Substitutions in a nanobody against a Kutzneria helix-turn-helix protein

An aspartate in a loop marks this site on a helix-turn-helix protein from Kutzneria, offering both its carboxylate and its backbone for hydrogen bonding. Every structure and outcome here is computed, and none comes from measurement.

Target: MLSFQDKLNAAFDAVRPKGPEGPEYRNTEVAAALGELGVKVTASYIGMLRGGERDNPTVNVVQGLATFFDLDPVYFLTPTTPQAAEKVAGIHRDLMQLAEWRDKGVLAFALRAMLLEQDSGQLAEAAKVLLEQVMELRRTDREPGQP

Starting nanobody: QVQLVESGGGLVQAGGSLRLSCAASGRTFILYGMGWFRQAQGKEREFVATIGRNTGATYYTNSVKGRFTISRDDATNTVYLQMNSLKPEDTAIYYCAAGYGSFLDVFRSPEGVAYWGQGTQVTVSS

In silico complex, binder last:
């Protein structure tokens, strides 16, 4: 079963201010945004939720985080029905698919950089094969958020 | 990566209505915030309205609350701005805007926007 820590860190990993390949939000940025919504929390408290030192935030904190990340608040709750459990799992899978898509893109970039450094040879040929395989995997992945 | 195309601007008399559309195309799954800014002549771009991609939560600048309604059609990746009870002060170029992070960042300032449309002119005559 997913912990609050797992769910919160998945949201930070997926929803990034400068795009999926940029840095995550800082805890200070999220705390400030929640403050603008009327939810008073510190960056330190958000850090404890992300580190697992705290795992039972108030309803207002849950609602603020859900609003910030544009997620159904049910994602952050312990499900009490099979329907709720499937909804939570579905939201989590959508968040994780973005991270997987990003990781394949990072690998493809690294392989292209290796090819620019190689003129020919066995290393260059291996990099070309791997790049084609990574690009095919990324092309055939269902885009995050698609049915 | 992402393209935004506005339509629906024009000239209208005070008290009238217009509906703006913004169609998003490309890798739209990487966007989390969409909305509208406007820029009157001689002024800075200002936030108008935003809508959350997943939950449909909406936020408006104070001067348009009750008069403007933002909505979206997920099937077509299109965001709408229904503008009612228009005033001459609403005269501006309206820009569709989209960003990667929290849609609440989009309305914080123009610097949070990753993609802009080309803009559509709205002119409200007295």
């Amino acid at each position: 079963m997913l912990s609050f820590q797992d769910k919160l860190n998945a949201a930070f990993d997926a929803v990034r201010p400068k795009g999926p390949e940029g840095p995550e939000y800082r805890n200070t940025e999220v705390a400030a945004a929640l403050g603008e919504l009327g939810v008073k929390v510190t960056a330190s408290y958000i850090g404890m939720l992300r580190g697992g030192e705290r795992d039972n935030p108030t309803v207002n904190v849950v609602q603020g985080l859900a609003t910030f990340f544009d997620l159904d608040p049910v994602y952050f709750l312990t499900p009490t029905t099979p329907q709720a459990a499937e909804k939570v799992a579905g939201i989590h899978r959508d968040l994780m698919q973005l991270a997987e898509w990003r990781d394949k893109g990072v690998l493809a970039f690294a392989l292209r950089a290796m090819l620019l450094e190689q003129d020919s040879g066995q290393l260059a040929e291996a990099a070309k094969v791997l790049l084609e395989q990574v690009m095919e995997l990324r092309r055939t992945d269902r885009e995050p958020g698609q049915p | 990566q992402v393209q935004l195309v506005e339509s629906g601007g024009g000239l209208v008399q005070a008290g009238g209505s217009l509906r703006l559309s913004c169609a998003a195309s490309g890798r739209t799954f990487i966007l989390y915030g969409m909305g509208w800014f406007r820029q009157a002549q001689g002024k800075e771009r200002e936030f108008v309205a935003t809508i959350g991609r997943n939950t449909g939560a909406t936020y408006y600048t104070n001067s348009v609350k009750g008069r403007f309604t933002i909505s979206r059609d997920d099937a077509t990746n299109t965001v709408y701005l229904q503008m009612n009870s228009l005033k001459p002060e609403d005269t501006a170029i309206y820009y569709c805007a989209a960003g990667y992070g929290s849609f609440l960042d989009v309305f914080r300032s123009p610097e949070g926007v990753a993609y802009w449309g080309q803009g559509t002119q709205v002119t409200v005559s007295s």

Numbering is sequential along each chain, with no antibody scheme. The binder's CDR2 residues Arg53, Asn54 and Thr55 hydrogen-bond to that aspartate, Asp70. CDR1 lies against target Val15, Pro20, Leu98 and Trp101, while CDR3 reaches target Arg16, Tyr25, Glu36 and Phe68. Each variant is built from and compared with the reference, the best design so far.

Y32L/T55G/S102N on the binder sends predicted binding far below the reference. Originally, Tyr32 rests on target Val15 and Leu98, Thr55 bonds to target Asp70, and Ser102 to target Tyr25 and the Phe68 backbone. The variant cannot be placed reliably, and no single substitution can be blamed.

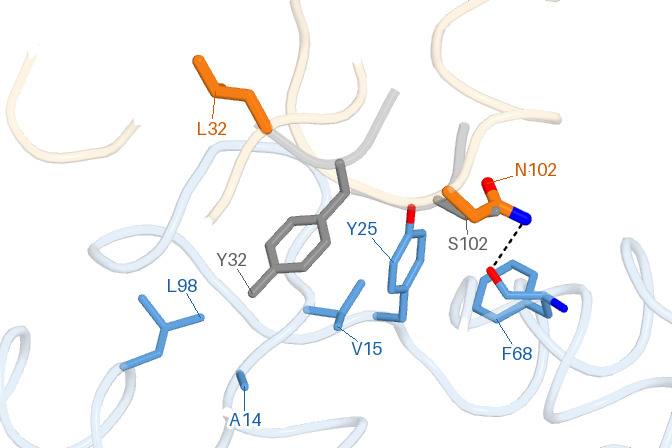
S102N and Y32L near target Val15, Tyr25, Phe68 and Leu98, with old side chains gray, new ones orange and target residues blue. Here and below, any dashes link polar atoms that lie close in one sampled model; the description keeps to bonds found in a majority of the models.

What Y59S produces is much weaker predicted binding. Binder Tyr59 only grazes target Thr67, and serine makes no lasting contact. Yet the binder shifts, its Phe29 leaving target Trp101 and its Tyr32 leaving target Val15. The ring may support the binder's own loops.

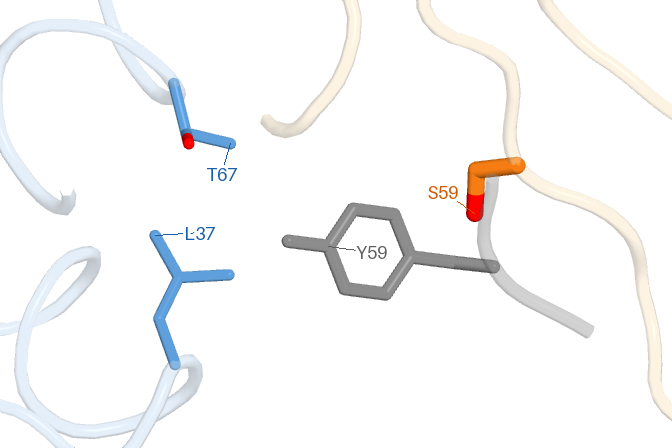
Y59S beside target Leu37 and Thr67.

Y32F/N54L/F103M lowers predicted affinity. Binder Leu54 keeps its backbone bond to target Asp70 but lacks the amide that bonded to the aspartate's backbone. Binder positions 32 and 103 lose their contacts as the pose moves, and Phe29 leaves target Trp101. Any of these losses could contribute.

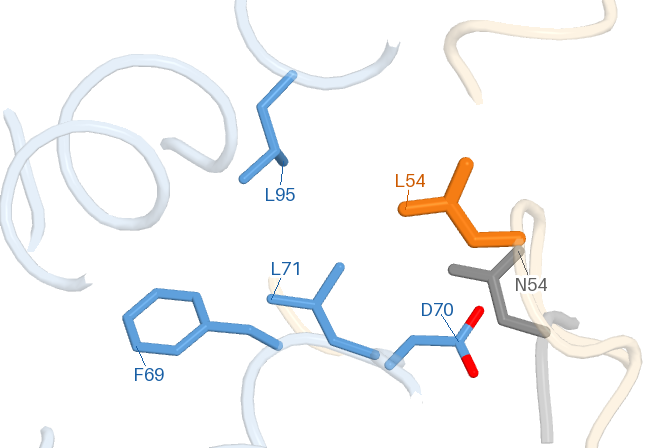
N54L among target Phe69, Asp70, Leu71 and Leu95.

Modelling F29W/Y59P/S102G suggests far poorer binding. No dependable pose emerges. The substitutions enlarge a ring fitted against target Leu98, Trp101, Glu143 and Pro144, and remove the hydroxyl bonded to target Phe68. They also replace binder Tyr59, whose exchange for serine is already costly.

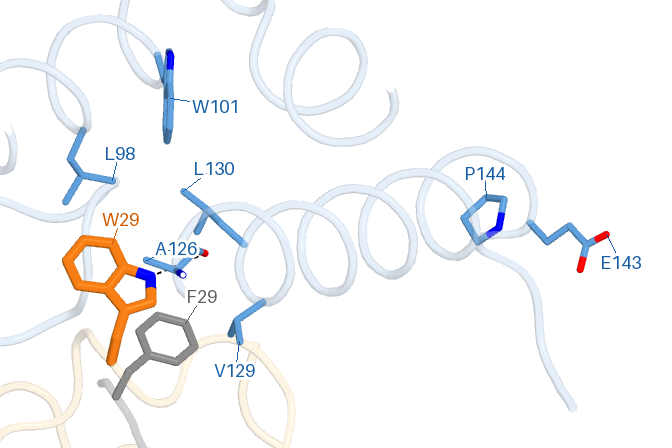
F29W near target Leu98, Trp101, Glu143 and Pro144.

Predicted engagement of the target by the S102K variant wanes sharply. Binder Ser102 nestles against target Tyr25 and Phe68, bonding to both, whereas the lysine variant finds no convincing placement. This lone substitution suggests that the spot suits a short hydrogen-bond donor and cannot house a long, charged chain.

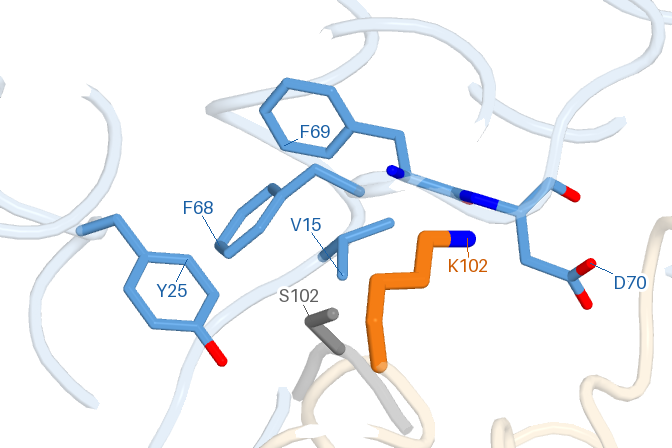
S102K laid onto the reference pose, near target Tyr25, Phe68 and Asp70.

Y32R on the binder leaves predicted binding about level with the reference. Arginine keeps the contact with target Val15 and trades packing on Leu98 for a hydrogen bond to the target's Phe69 backbone, while binder Ile30 gains target Trp101. Gains and losses seem to cancel, and the variant is not kept.

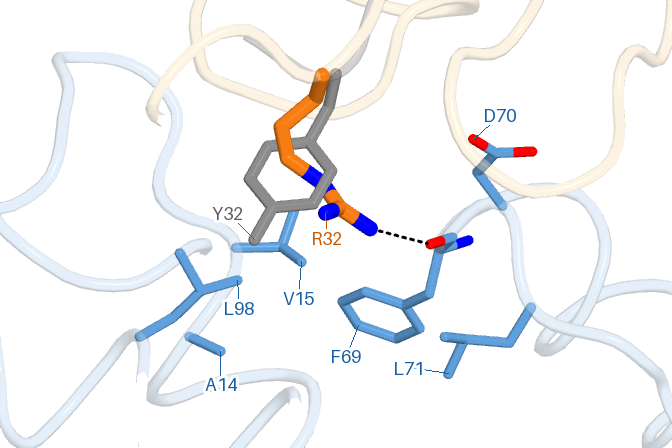
Y32R with target Val15, Phe69 and Leu98.

What F29Y/S102N/R108L produces is much weaker predicted binding. It adds a hydroxyl beside target Leu98 and Trp101, removes the charge paired with target Glu36, and again replaces binder Ser102. As in the earlier variants lacking that serine, the pose is unreliable, which casts suspicion on S102N without isolating it.

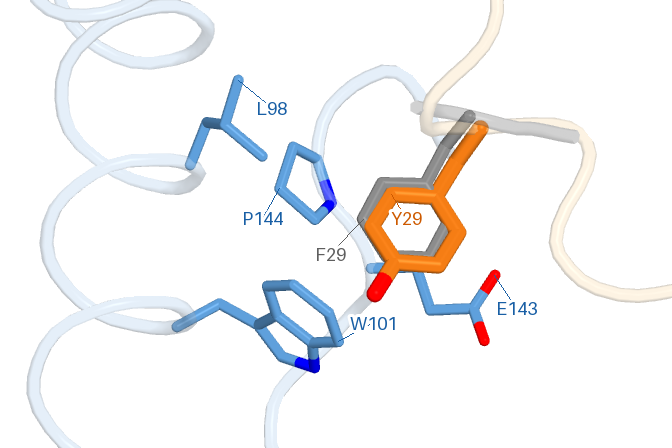
F29Y laid onto the reference pose, beside target Leu98, Trp101, Glu143 and Pro144.

Y32L/N54I/T55G greatly lowers predicted affinity. CDR2 loses its hydrogen bonds to target Asp70, and binder Ile54 settles instead on a mostly hydrophobic target patch including Leu71, Ile91, Leu95 and Leu98. In this displaced pose, binder Leu32 and Gly55 have no stable partners, and Gly101 loses its backbone bond to target Arg16. New packing apparently cannot replace the polar network.

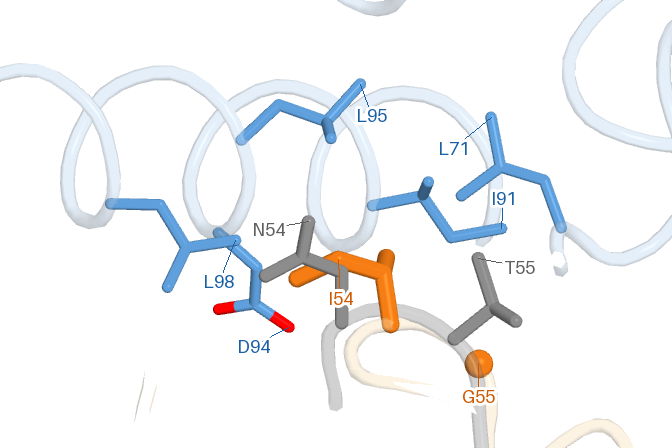
N54I and T55G, with the old binder laid onto the new pose, near target Leu71, Ile91, Leu95 and Leu98.

Modelling F107Y suggests poorer binding. Neither ring touches the target consistently, and binder Tyr59 even gains a contact with target Leu37. The contacts do not explain the decline.

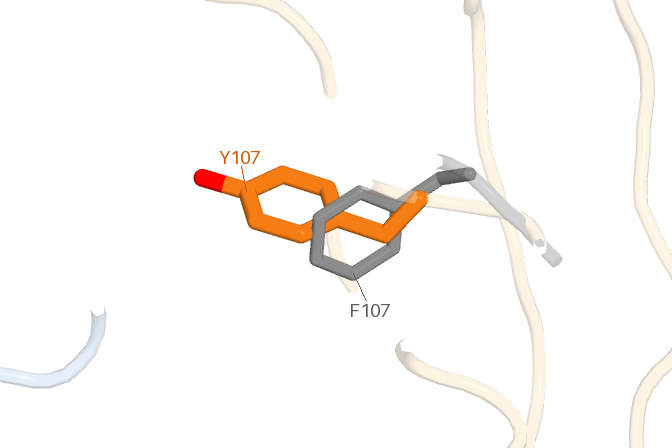
F107Y, with no target residue close enough to draw.

Predicted engagement by the Y32R/F107Y/G112L variant intensifies, and it becomes the reference. Binder Arg32 again bonds to the target's Phe69 backbone, Tyr107 brushes target Glu36, and Leu112 rests on target Lys18, where glycine had no partner. Binder Arg108 adds packing against target Ala33 and Glu36, while Phe103 moves from target Asp70 to Thr67. Since neither Y32R nor F107Y helps alone, leucine against the lysine's hydrocarbon stem is a plausible cause, though the substitutions may depend on one another.

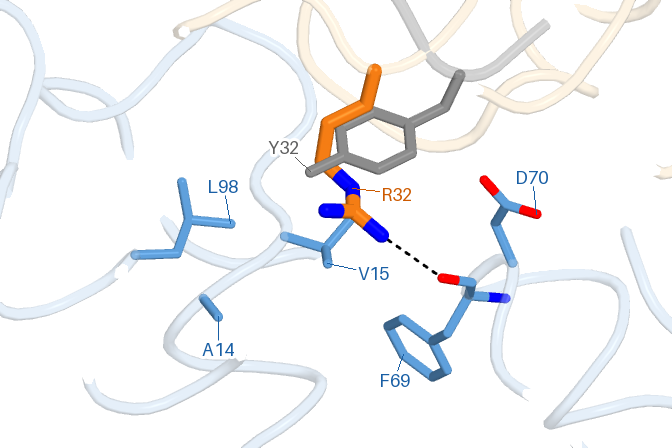
Y32R beside target Val15, Phe69, Asp70 and Leu98.

R53W on the binder brings predicted binding below the reference. The backbone bond to target Asp70 survives, but a positive charge near that aspartate is gone, which may matter. Binder Phe29 gains target Glu143, while binder Arg27 comes near the like-charged target Arg138.

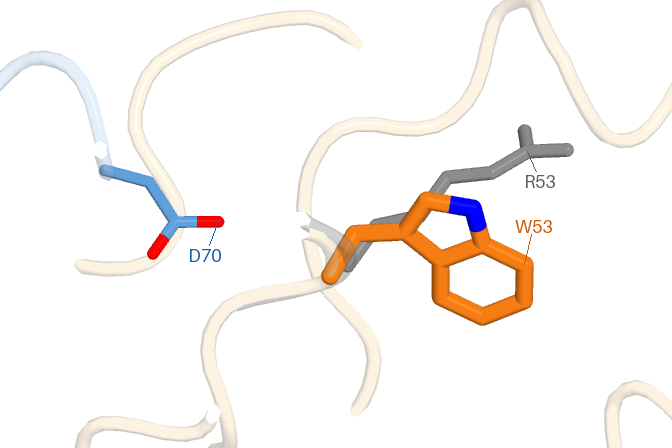
R53W next to target Asp70.

What F103M produces is weaker predicted binding. Binder Phe103 sits against target Thr67, whereas methionine only skims Thr67 and Phe68. A flat, rigid ring probably covers this surface better than a flexible chain.

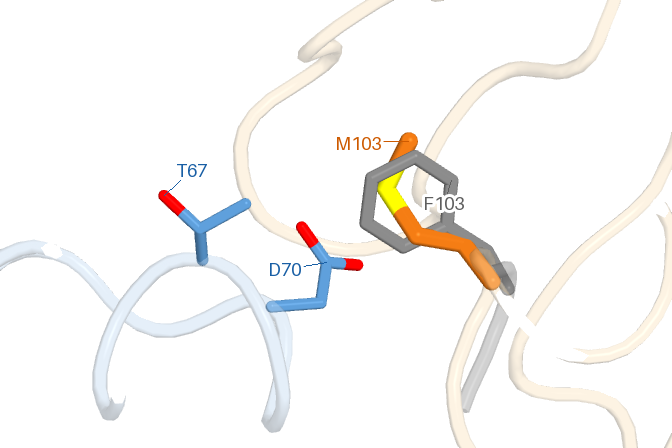
F103M near target Thr67 and Asp70.

V106L raises predicted affinity and is carried forward. Neither side chain holds a contact with the target. Binder Phe29 gains target Glu143, but that also happens with R53W, so it is a doubtful explanation. Leucine may instead improve packing within CDR3.

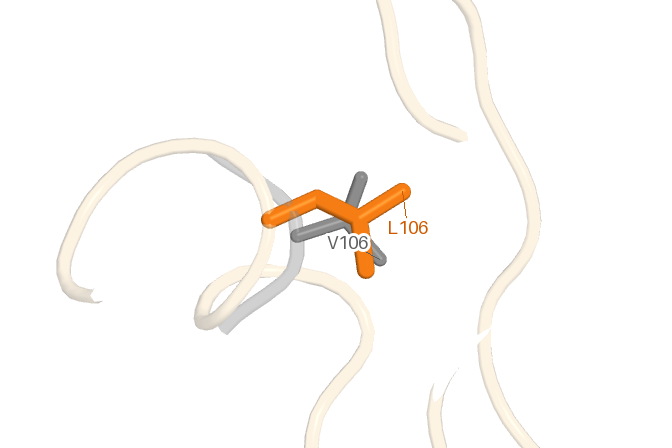
V106L, with no target residue within drawing range.

Modelling I30L/Y100F/F103Y suggests better binding, and this variant becomes the reference. Binder Leu30 retains target Pro20 and Trp101, and Phe100 retains target Lys18 and Gly19, so that packing needs no hydroxyl. Binder position 103 stays aromatic but switches from target Thr67 to Asp70. These conservative changes may refine the fit, though their contributions cannot be separated.

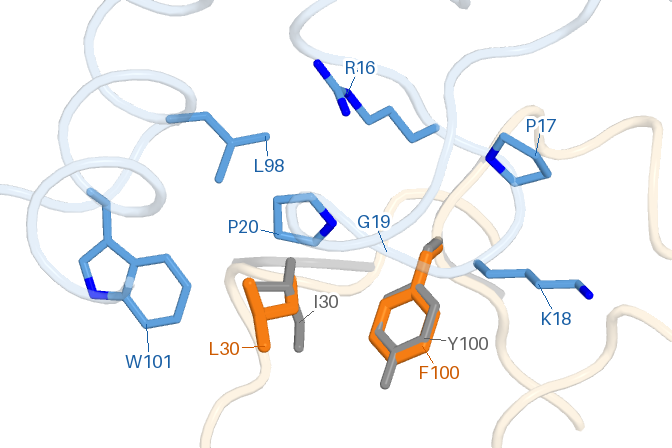
Y100F and I30L with target Lys18, Gly19, Pro20 and Trp101.

Predicted engagement by the R32V/R53N/R108L variant wanes. Binder Val32 scarcely reaches target Val15, while Asn53 keeps the backbone bond to target Asp70. Binder Leu108 still touches target Ala33 and Glu36 but cannot form the salt bridge. Packing is also lost between binder Leu30 and target Trp101, and between binder Asn54 and target Asp70. Removing arginines near acidic residues is a reasonable, unproven explanation.

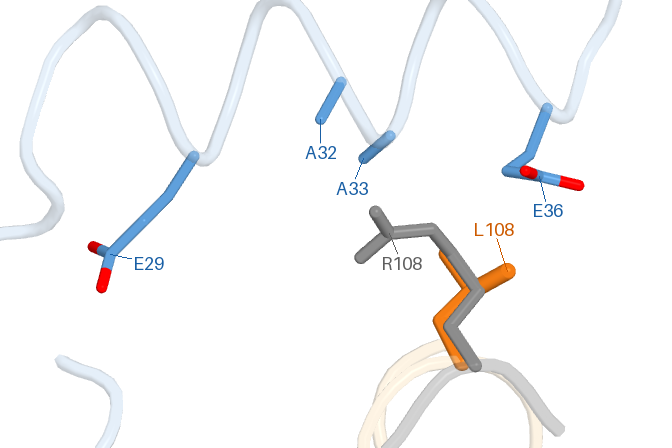
R108L facing target Glu29, Ala32, Ala33 and Glu36.

L30F on the binder leaves predicted binding roughly flat, and the reference stands. Phenylalanine keeps target Pro20 and Trp101 and adds target Leu98 and Arg102, while binder Arg32 recovers a lapsed bond to the target's Phe69 backbone. Extra contacts need not improve a design.

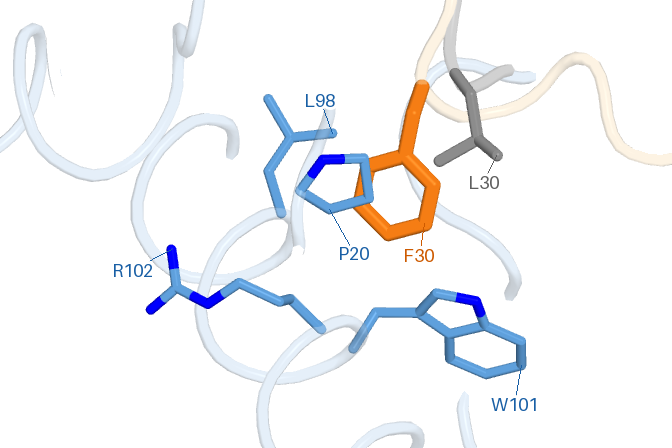
L30F among target Pro20, Leu98, Trp101 and Arg102.

The best design overall carries I30L/Y32R/Y100F/F103Y/V106L/F107Y/G112L. It is predicted to bind far better than the starting nanobody, and its interface is modelled with confidence.

Final nanobody: QVQLVESGGGLVQAGGSLRLSCAASGRTFLLRGMGWFRQAQGKEREFVATIGRNTGATYYTNSVKGRFTISRDDATNTVYLQMNSLKPEDTAIYYCAAGFGSYLDLYRSPELVAYWGQGTQVTVSS

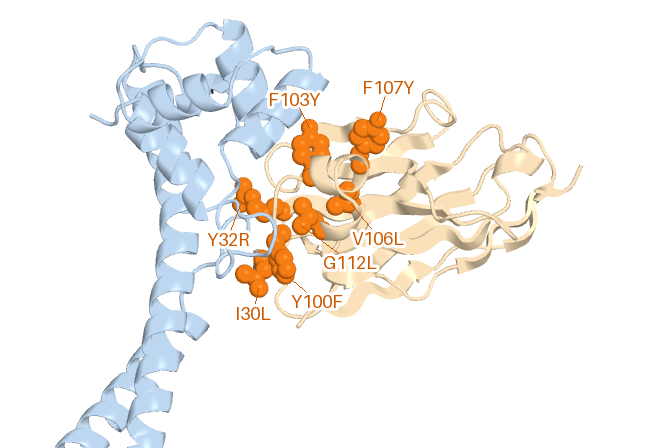
The final complex, with the target pale blue, the binder pale orange and side chains that differ from the start as orange spheres.

The predictions favor a binder that preserves its polar anchors: Asn54 and Thr55 bonded to target Asp70, and a small Ser102 against target Tyr25 and Phe68. Of these, only the serine is tested alone. Binder Gly101 and Asp105, never varied, add hydrogen bonds to target Arg16 and Tyr25.

Around these anchors, the favored design puts Phe29 and a hydrophobic residue 30 against target Trp101, an aromatic residue 100 and Leu112 on the target loop around Lys18, and an aromatic residue 103 near target Thr67 or Asp70. Arginines suit binder positions 53 and 108, near target Asp70 and Glu36, and one is tolerated at 32.

The predictions argue against replacing binder Ser102, making the CDR2 tip hydrophobic, or trading the ring at 103 for methionine. They also favor binder Tyr59 and Leu106, which matter despite having little or no contact with the target.